A helical protein surface that mixes charged side chains with hydrophobic patches poses a chemical problem: a binder must cover the nonpolar parts without stranding a charge or a hydrogen-bonding group. The surface here belonged to a DUF433 domain-containing protein from Cyanophyceae, and the binder was a nanobody. All structures and effects described were computed, and none was measured.

Target sequence: MALAIALEPTPIEIDAHGIVRVAKTRVTLDTVVSAFLEGCTPEEIGEQYPTLELSDIYLVIGYYLRHREEVHSYLAERESQAMMIQQEAEQRFSPIGLRERLLNRRSKSV

Starting nanobody: QVQLVESGGGLVQAGGSLRLSCAASGNIDKIYVMGWYRQTPGSQRELVATIFQTSPFSAGNTNYVDSVKGRFTISGDNAKNTVYLQMSSLKPEDTAVYYCNLGAYSEYDYRTYRYWGQGTQVTVSS

A model of the two together, with the target as the first chain:
């Protein structure tokens, strides 16, 4: 009698904002992969994120190990998006930028 | 020993064009991102454009800062480990030192590495 080998889909999905989340929880792919790369075991990750099943954590790590280029590209894209948002916010709210915007509002007043 | 060498900078009048190139030499692990940054004196280095490996999680493979959208185009040649920045409709505010950056991962130690070039000056005169 032979073992039946089932397909085990990786428990990750892209949300409406383009963020990859794990096992229909709010935990992100970023979180699980970053913790693994910092040296956390899957068991330690499960203790920190009790909404995740240990099997799902192992599946996500297995996916990462087989798809390193794609996952690192995704994480770099997320970092680049965050950095550009931060650069834009700093430009808008810097002391120089804020002062210039305030002066422009006064020059337009009736 | 990975070295990045930028080229293509120089002096150009406003409205002109330049094409920056960045070639990586040495043994490079797997590249997953390439990009261009710029810096003016007294300011922090600013991300200008990035190009990524296409992934199933992403609708596109490039990002641009708003101030250069429609004027700059990033492209890459993975076979040559080279990234380009085509700059058009240049403005005096684009004057900066431009640095390329590559991100790569190692199959041996789970680490990622970022490599920076020495920079190339772009000067846009009015």
């Amino acid at each position: 009698m032979a073992l039946a080998i089932a397909l085990e889909p990786t428990p990750i999905e892209i949300d409406a904002h383009g963020i990859v989340r794990v096992a229909k929880t709010r935990v992100t792919l970023d979180t699980v992969v970053s913790a693994f790369l910092e040296g956390c075991t899957p068991e330690e990750i499960g203790e920190q994120y009790p909404t995740l099943e240990l099997s799902d954590i192992y599946l996500v790590i297995g996916y990462y190990l087989r798809h390193r280029e794609e996952v690192h590209s995704y994480l770099a894209e997320r970092e680049s998006q965050a950095m550009m948002i931060q650069q834009e916010a700093e430009q808008r709210f810097s002391p120089i930028g804020l002062r210039e915007r305030l002066l422009n509002r006064r020059s337009k007043s009736v | 020993q990975v070295q990045l060498v930028e080229s293509g900078g120089g002096l150009v009048q406003a409205g002109g064009s330049l094409r920056l190139s960045c070639a990586a030499s040495g043994n490079i692990d797997k590249i997953y991102v390439m990009g261009w940054y710029r810096q003016t004196p007294g300011s922090q280095r600013e991300l200008v454009a990035t190009i990524f490996q296409t992934s199933p999680f992403s609708a596109g493979n490039t990002n641009y800062v708003d101030s250069v959208k429609g004027r700059f185009t990033i492209s890459g040649d993975n076979a040559k480990n080279t990234v380009y920045l085509q700059m058009s409709s240049l403005k005096p505010e684009d004057t900066a030192v431009y640095y390329c950056n590559l991100g790569a991962y190692s199959e041996y130690d789970y680490r990622t590495y970022r490599y920076w070039g020495q920079g190339t000056q772009v000067t846009v005169s009015s």

Numbering runs sequentially along each chain and follows no antibody scheme. Every substitution was made in the nanobody, and the residues it touched belong to the target. Each step was compared with the template, the best design up to that point.

Step 1 changed Phe52 to Ala in CDR2, where the ring lay against the target's Ala76, Glu77 and Ser80. Predicted affinity was far lower, and no reliable pose emerged. In this template, the ring may have supplied packing that its neighbours could not replace.

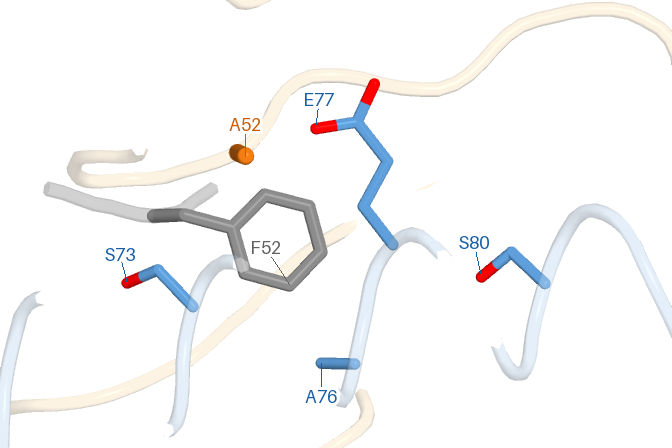
Phe52 to Ala near Ser73, Ala76, Glu77 and Ser80, with the old side chain gray, the new one orange and target residues blue. In every panel, a dashed line is a polar contact in that particular model; some don't hold up in repeat predictions, and the text doesn't count them.

Step 2 changed Tyr32 to Pro in CDR1, at a residue resting on the target's His72, Ser73 and Ala76. The modelled interaction got much weaker, with no dependable placement. Proline removes the aromatic face and restricts the backbone, and either could have mattered.

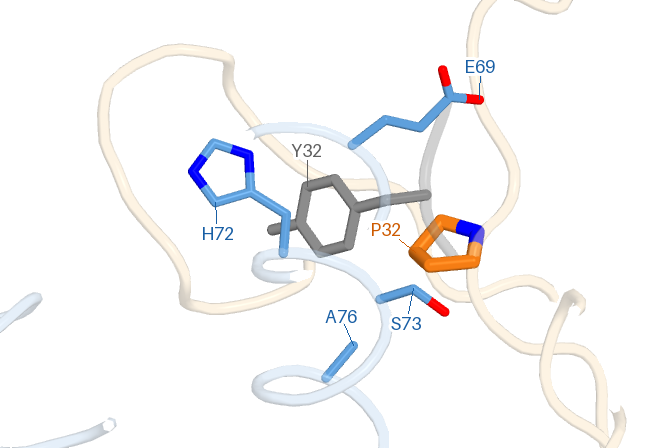
Tyr32 to Pro beside target Glu69, His72, Ser73 and Ala76.

Step 3 combined Tyr105 to Lys and Tyr110 to Phe in CDR3. Both tyrosines touched the target's Arg68, and Tyr105 also reached Glu69 and His72. The pair underperformed badly in silico, leaving the pose uncertain. Repulsion between lysine and Arg68 is one possible cause.

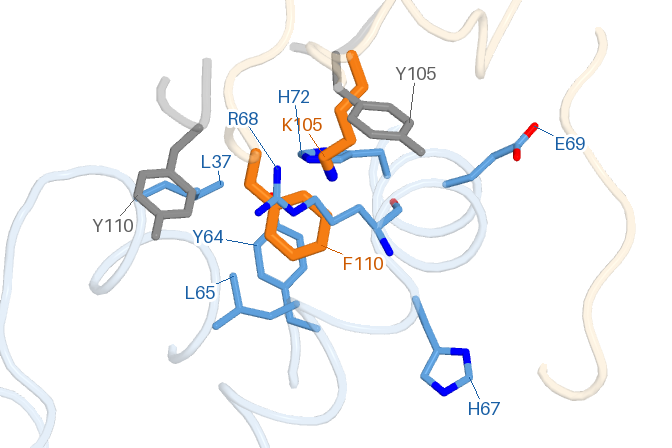
Tyr105 to Lys and Tyr110 to Phe, overlaid on the template's pose near target Arg68, Glu69 and His72.

Step 4 made Tyr110 to Glu and Thr112 to Asn, whose original side chains met the target's Arg68 and His72, respectively. Predicted binding was far weaker, and the complex was poorly defined. Glutamate might pair with arginine, but nearby hydrophobic residues may have made its charge costly.

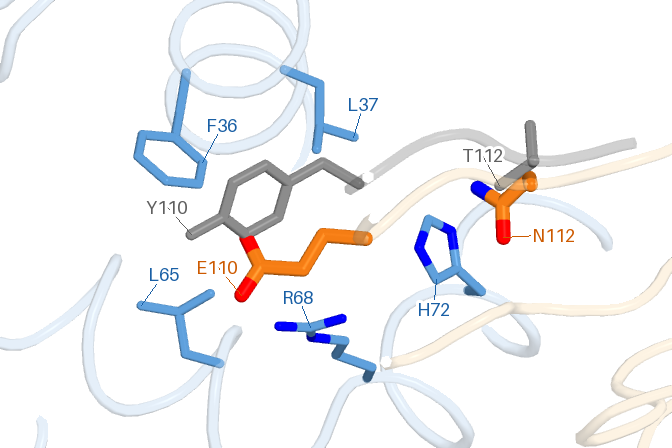
Tyr110 to Glu and Thr112 to Asn, overlaid on the template's pose near target Phe36, Leu37, Arg68 and His72.

Step 5 made Phe57 to Tyr and Ser58 to Glu in CDR2. Phe57 sat in a target pocket formed by Ile12, Ile14, Val20, Tyr63 and Tyr74, while Ser58 hydrogen-bonded to Glu77. The change was predicted to impair binding severely, and no clear pose resulted. A buried hydroxyl and two adjacent carboxylates were both plausible penalties.

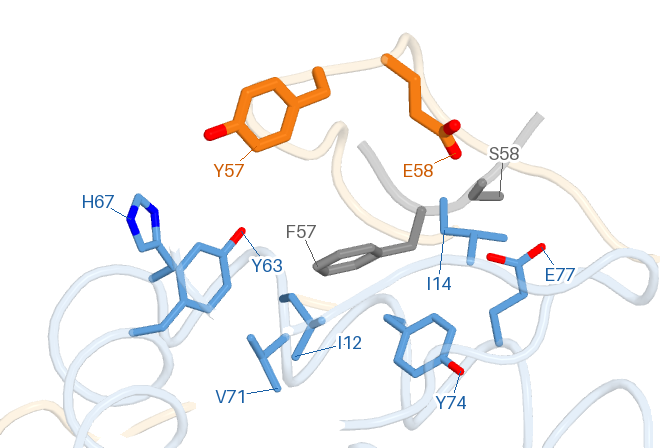
Phe57 to Tyr and Ser58 to Glu, overlaid on the template's pose near target Ile12, Ile14, Tyr74 and Glu77.

Step 6 paired Tyr32 to Gln, against the target's His72, Ser73 and Ala76, with Thr50 to Ser, at a hydrogen bond to Ser80. Predicted affinity was lower, and the placement was unreliable. Serine retains a hydroxyl, so the lost ring seemed the likelier cause, though it was not isolated.

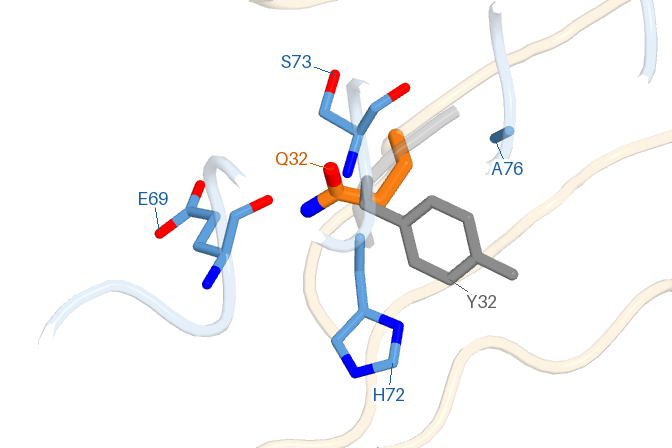
Tyr32 to Gln beside target His72, Ser73 and Ala76.

Step 7 made Phe52 to Met and Phe57 to Pro, replacing the rings on the target's Ala76, Glu77 and Ser80 and in the Val20 pocket. The modelled interaction became far weaker, without a trustworthy pose. Proline may have distorted CDR2 while leaving the pocket underfilled.

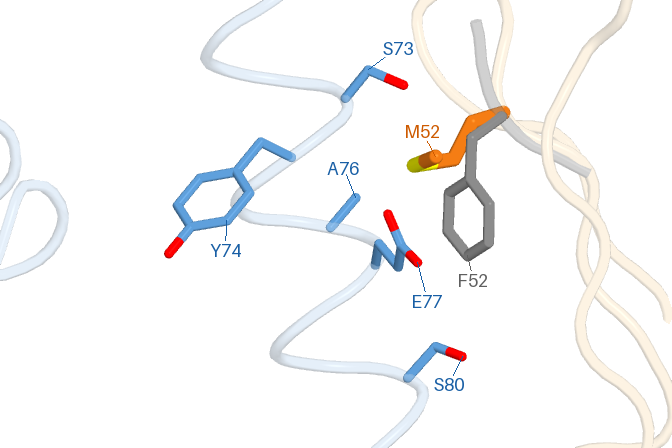
Phe52 to Met, overlaid on the template's pose near target Ala76, Glu77 and Ser80.

Step 8 combined Gln53 to Lys in CDR2 with Tyr110 to Met. Gln53 touched the target's Glu69 and bonded through the backbone to Ser73, while Tyr110 lay on Arg68. This variant outperformed the template in silico and replaced it. Lys53 formed a salt bridge with Glu69, and Met110 settled against Phe36, Leu37 and Tyr64, although the binder's Thr112 left His72. Charge pairing and new hydrophobic burial could each explain the gain.

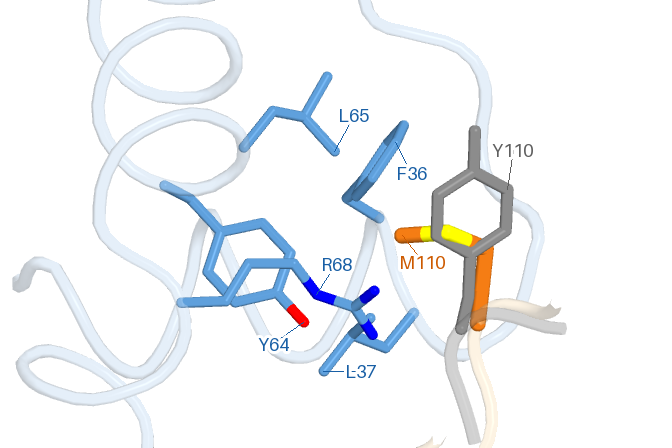
Tyr110 to Met among target Phe36, Leu37, Tyr64, Leu65 and Arg68.

Step 9 changed Tyr105 to Trp, where tyrosine spanned the target's Arg68, Glu69 and His72. Predicted binding was weaker. Tryptophan kept Arg68 and His72 but lost Glu69. The binder's Thr112 regained His72, while Ser106 lost its backbone bond to Arg68, Met110 left Leu37 and Phe52 left Ser80. The larger ring probably displaced its surroundings.

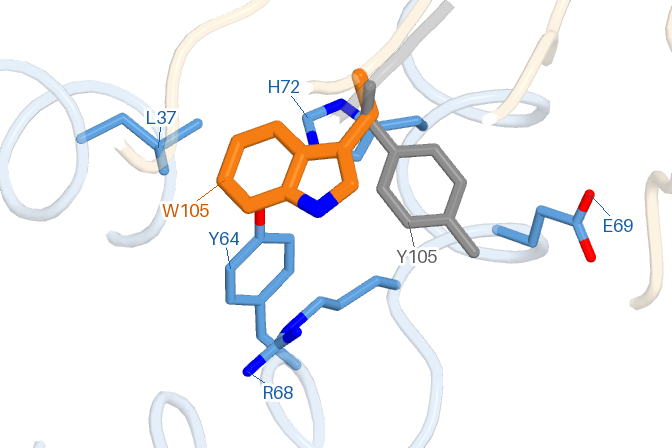
Tyr105 to Trp beside target Arg68, Glu69 and His72.

Step 10 made Ser106 to Trp and Met110 to Glu. Ser106 had the backbone bond to the target's Arg68, and Met110 covered Phe36, Leu37 and Tyr64. Predicted affinity fell sharply, and no convincing pose remained. A carboxylate probably suited that nonpolar patch poorly, though tryptophan could also have crowded the loop.

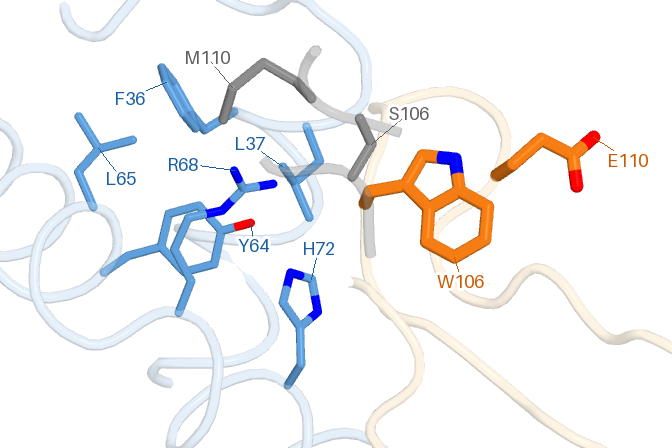
Met110 to Glu and Ser106 to Trp, overlaid on the template's pose near target Phe36, Leu37, Tyr64 and Arg68.

Step 11 paired Ser58 to His, at the hydrogen bond to the target's Glu77, with Met110 to Phe, on the Phe36 patch. Predicted binding was about the same, so the template stayed. His58 kept the bond and added packing against Tyr74 and Glu77. Phe110 held Phe36 and Leu37 and traded Tyr64 for Leu65. Both apparently preserved the chemistry they replaced.

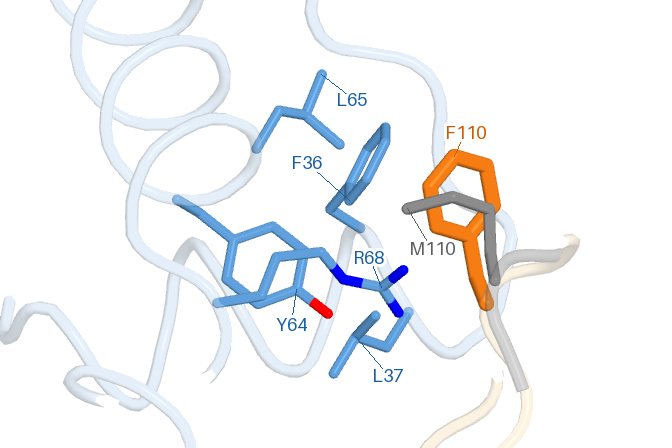
Met110 to Phe among target Phe36, Leu37, Tyr64 and Leu65.

Step 12 changed Thr54 to Phe in CDR2, where threonine touched the target's Glu70 and made a backbone bond to Ser73. The modelled interaction was essentially unchanged, and the substitution was not kept. Phenylalanine retained both contacts and added Glu69, but a ring probably gains little against carboxylates.

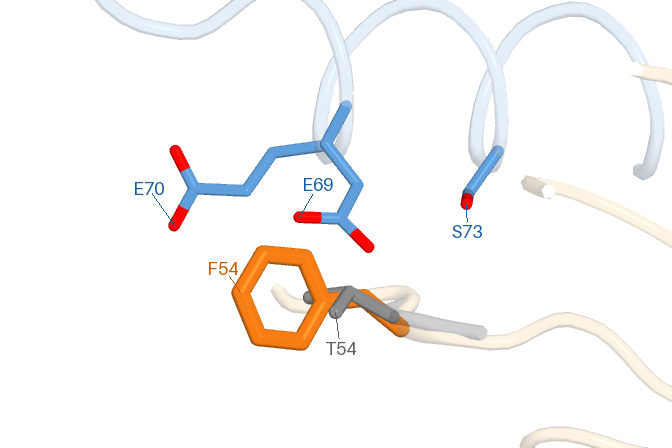
Thr54 to Phe beside target Glu69, Glu70 and Ser73.

Step 13 made Tyr32 to Gln and Phe57 to Ser. Tyr32 lay on the target's His72, Ser73 and Ala76, and Phe57 now touched Ile14, Val20 and Tyr74. The variant strongly underperformed in silico, with its orientation unresolved. Two polar replacements presumably gave up too much buried surface.

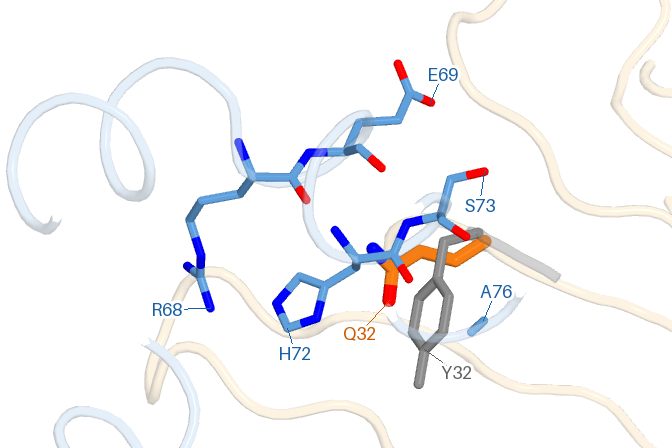
Tyr32 to Gln, overlaid on the template's pose near target His72, Ser73 and Ala76.

Step 14 changed Glu107 to Tyr in CDR3, at a residue that only grazed the target's Arg68. This was predicted to impair binding greatly, and no firm pose was found. So slight a contact does not explain the loss, although the acid may have attracted Arg68 or shaped the loop.

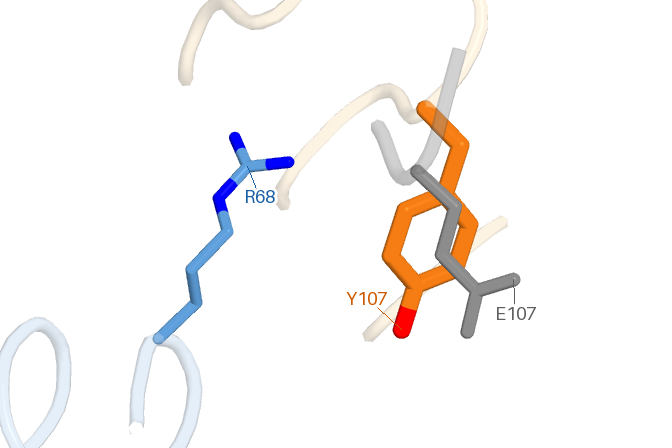
Glu107 to Tyr, overlaid on the template's pose near target Arg68.

Step 15 made Thr50 to Asp, at the hydrogen bond to the target's Ser80, and Phe52 to Tyr, against Ala76, Glu77 and Ser80. Predicted affinity was much lower, and the arrangement was uncertain. An added charge near Glu77 or an added hydroxyl in a tight space could have been responsible.

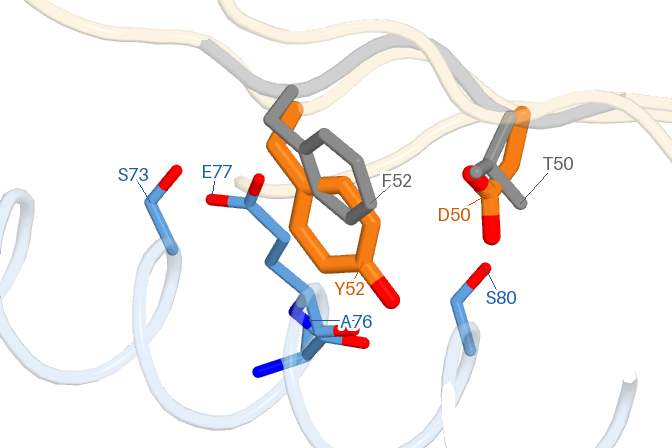
Phe52 to Tyr and Thr50 to Asp, overlaid on the template's pose near target Ala76, Glu77 and Ser80.

Step 16 changed Phe57 to Leu, in the pocket lined by the target's Ile14, Val20 and Tyr74. The modelled interaction got stronger, and this became the template. Leucine kept Val20 and Tyr74 and exchanged Ile14 for Val71. Its branched shape probably fitted better while remaining fully nonpolar.

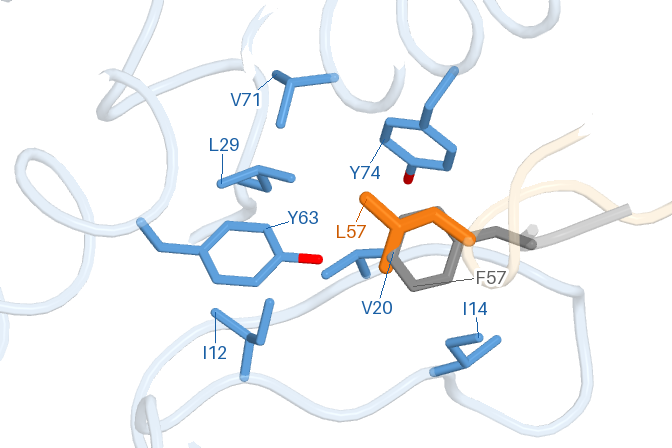
Phe57 to Leu among target Ile14, Val20, Val71 and Tyr74.

Step 17 combined Tyr32 to Phe, on the target's His72, Ser73 and Ala76, with Pro56 to Gly, on Glu70. Predicted binding was far weaker. Phe32 kept all three contacts and added a backbone bond to Ser73, and the binder's Thr112 regained His72, but Gly56 made no stable contact. Glycine may have loosened CDR2, though the missing tyrosine hydroxyl could also have mattered.

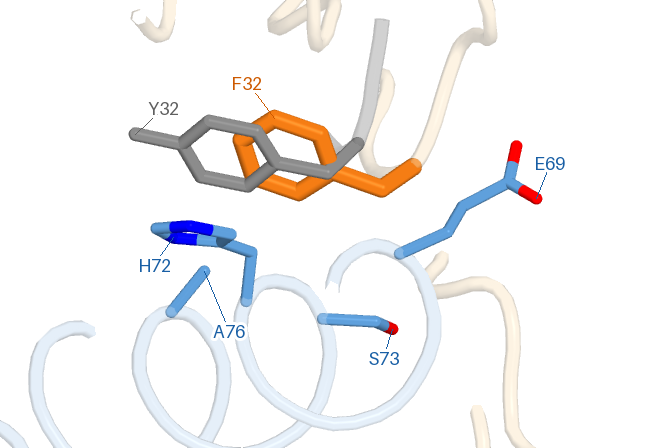
Tyr32 to Phe beside target His72, Ser73 and Ala76.

Step 18 made Phe52 to Ala, against the target's Ala76, Glu77 and Ser80, and Glu107 to Asp, at the edge of Arg68. Predicted affinity was higher, and both were carried forward. Ala52 touched Ser73 and Glu77, and Asp107 still only brushed Arg68. The binder's framework Asn63 moved its hydrogen bond from Ser80 to Glu77 while packing against Ser80, perhaps using the vacated space. Since Ala52 had been very costly in step 1, its effect probably depended on Asp107 or the substitutions adopted in between.

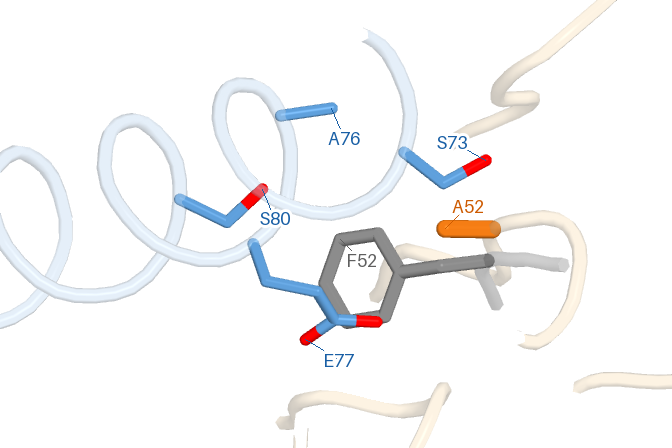
Phe52 to Ala beside target Ser73, Ala76, Glu77 and Ser80.

Step 19 made Ala52 to Phe, beside the target's Ser73 and Glu77, and Leu57 to Phe, against Val20, Val71 and Tyr74. The pair underperformed in silico. Phe52 touched only Glu77, while Phe57 reached Ile12, Ile14, Val20, Tyr63 and Tyr74. The binder's Asn63 switched its bond back to Ser80, and Ser55 lost a bond to the Glu70 backbone. The rings' wider reach apparently did not repay the disturbed polar contacts.

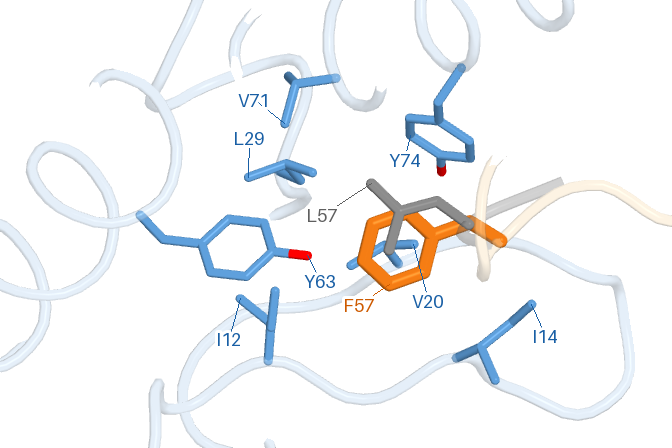
Leu57 to Phe among target Ile12, Ile14, Val20, Tyr63 and Tyr74.

The best design was therefore that of step 18, carrying Ala52, Lys53, Leu57, Asp107 and Met110. Its predicted binding was far stronger than that of the start, although the modelled interface was only moderately certain.

Final nanobody: QVQLVESGGGLVQAGGSLRLSCAASGNIDKIYVMGWYRQTPGSQRELVATIAKTSPLSAGNTNYVDSVKGRFTISGDNAKNTVYLQMSSLKPEDTAVYYCNLGAYSDYDMRTYRYWGQGTQVTVSS

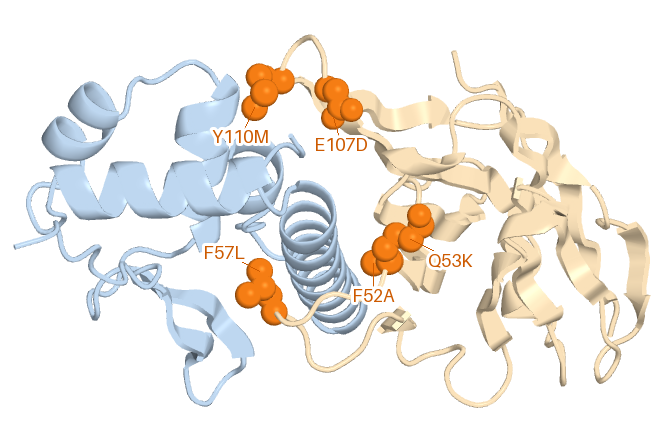
The final complex, with the target pale blue, the binder pale orange and side chains that differ from the start as orange spheres.

For this target, the predictions favored nonpolar side chains at two binder positions: leucine at 57, against the target's Val20, Val71 and Tyr74, and methionine or perhaps phenylalanine at 110, against Phe36 and Leu37. Between these, they favored keeping binder Tyr32 and Tyr105 along the His72 helix, Pro56 on Glu70, lysine at 53 facing Glu69, and an acid at 107. Alanine at 52 was favored only alongside the other substitutions. The binder's Leu47 on Met83 and Met84 and its Arg114 paired with Glu79 persisted but were never varied.

The predictions argued against tryptophan at 105, tyrosine at 107 and proline at 32. With less certainty, because these came in pairs, they also disfavored polar residues or proline at 57, glutamate at 110, aspartate at 50 and glycine at 56.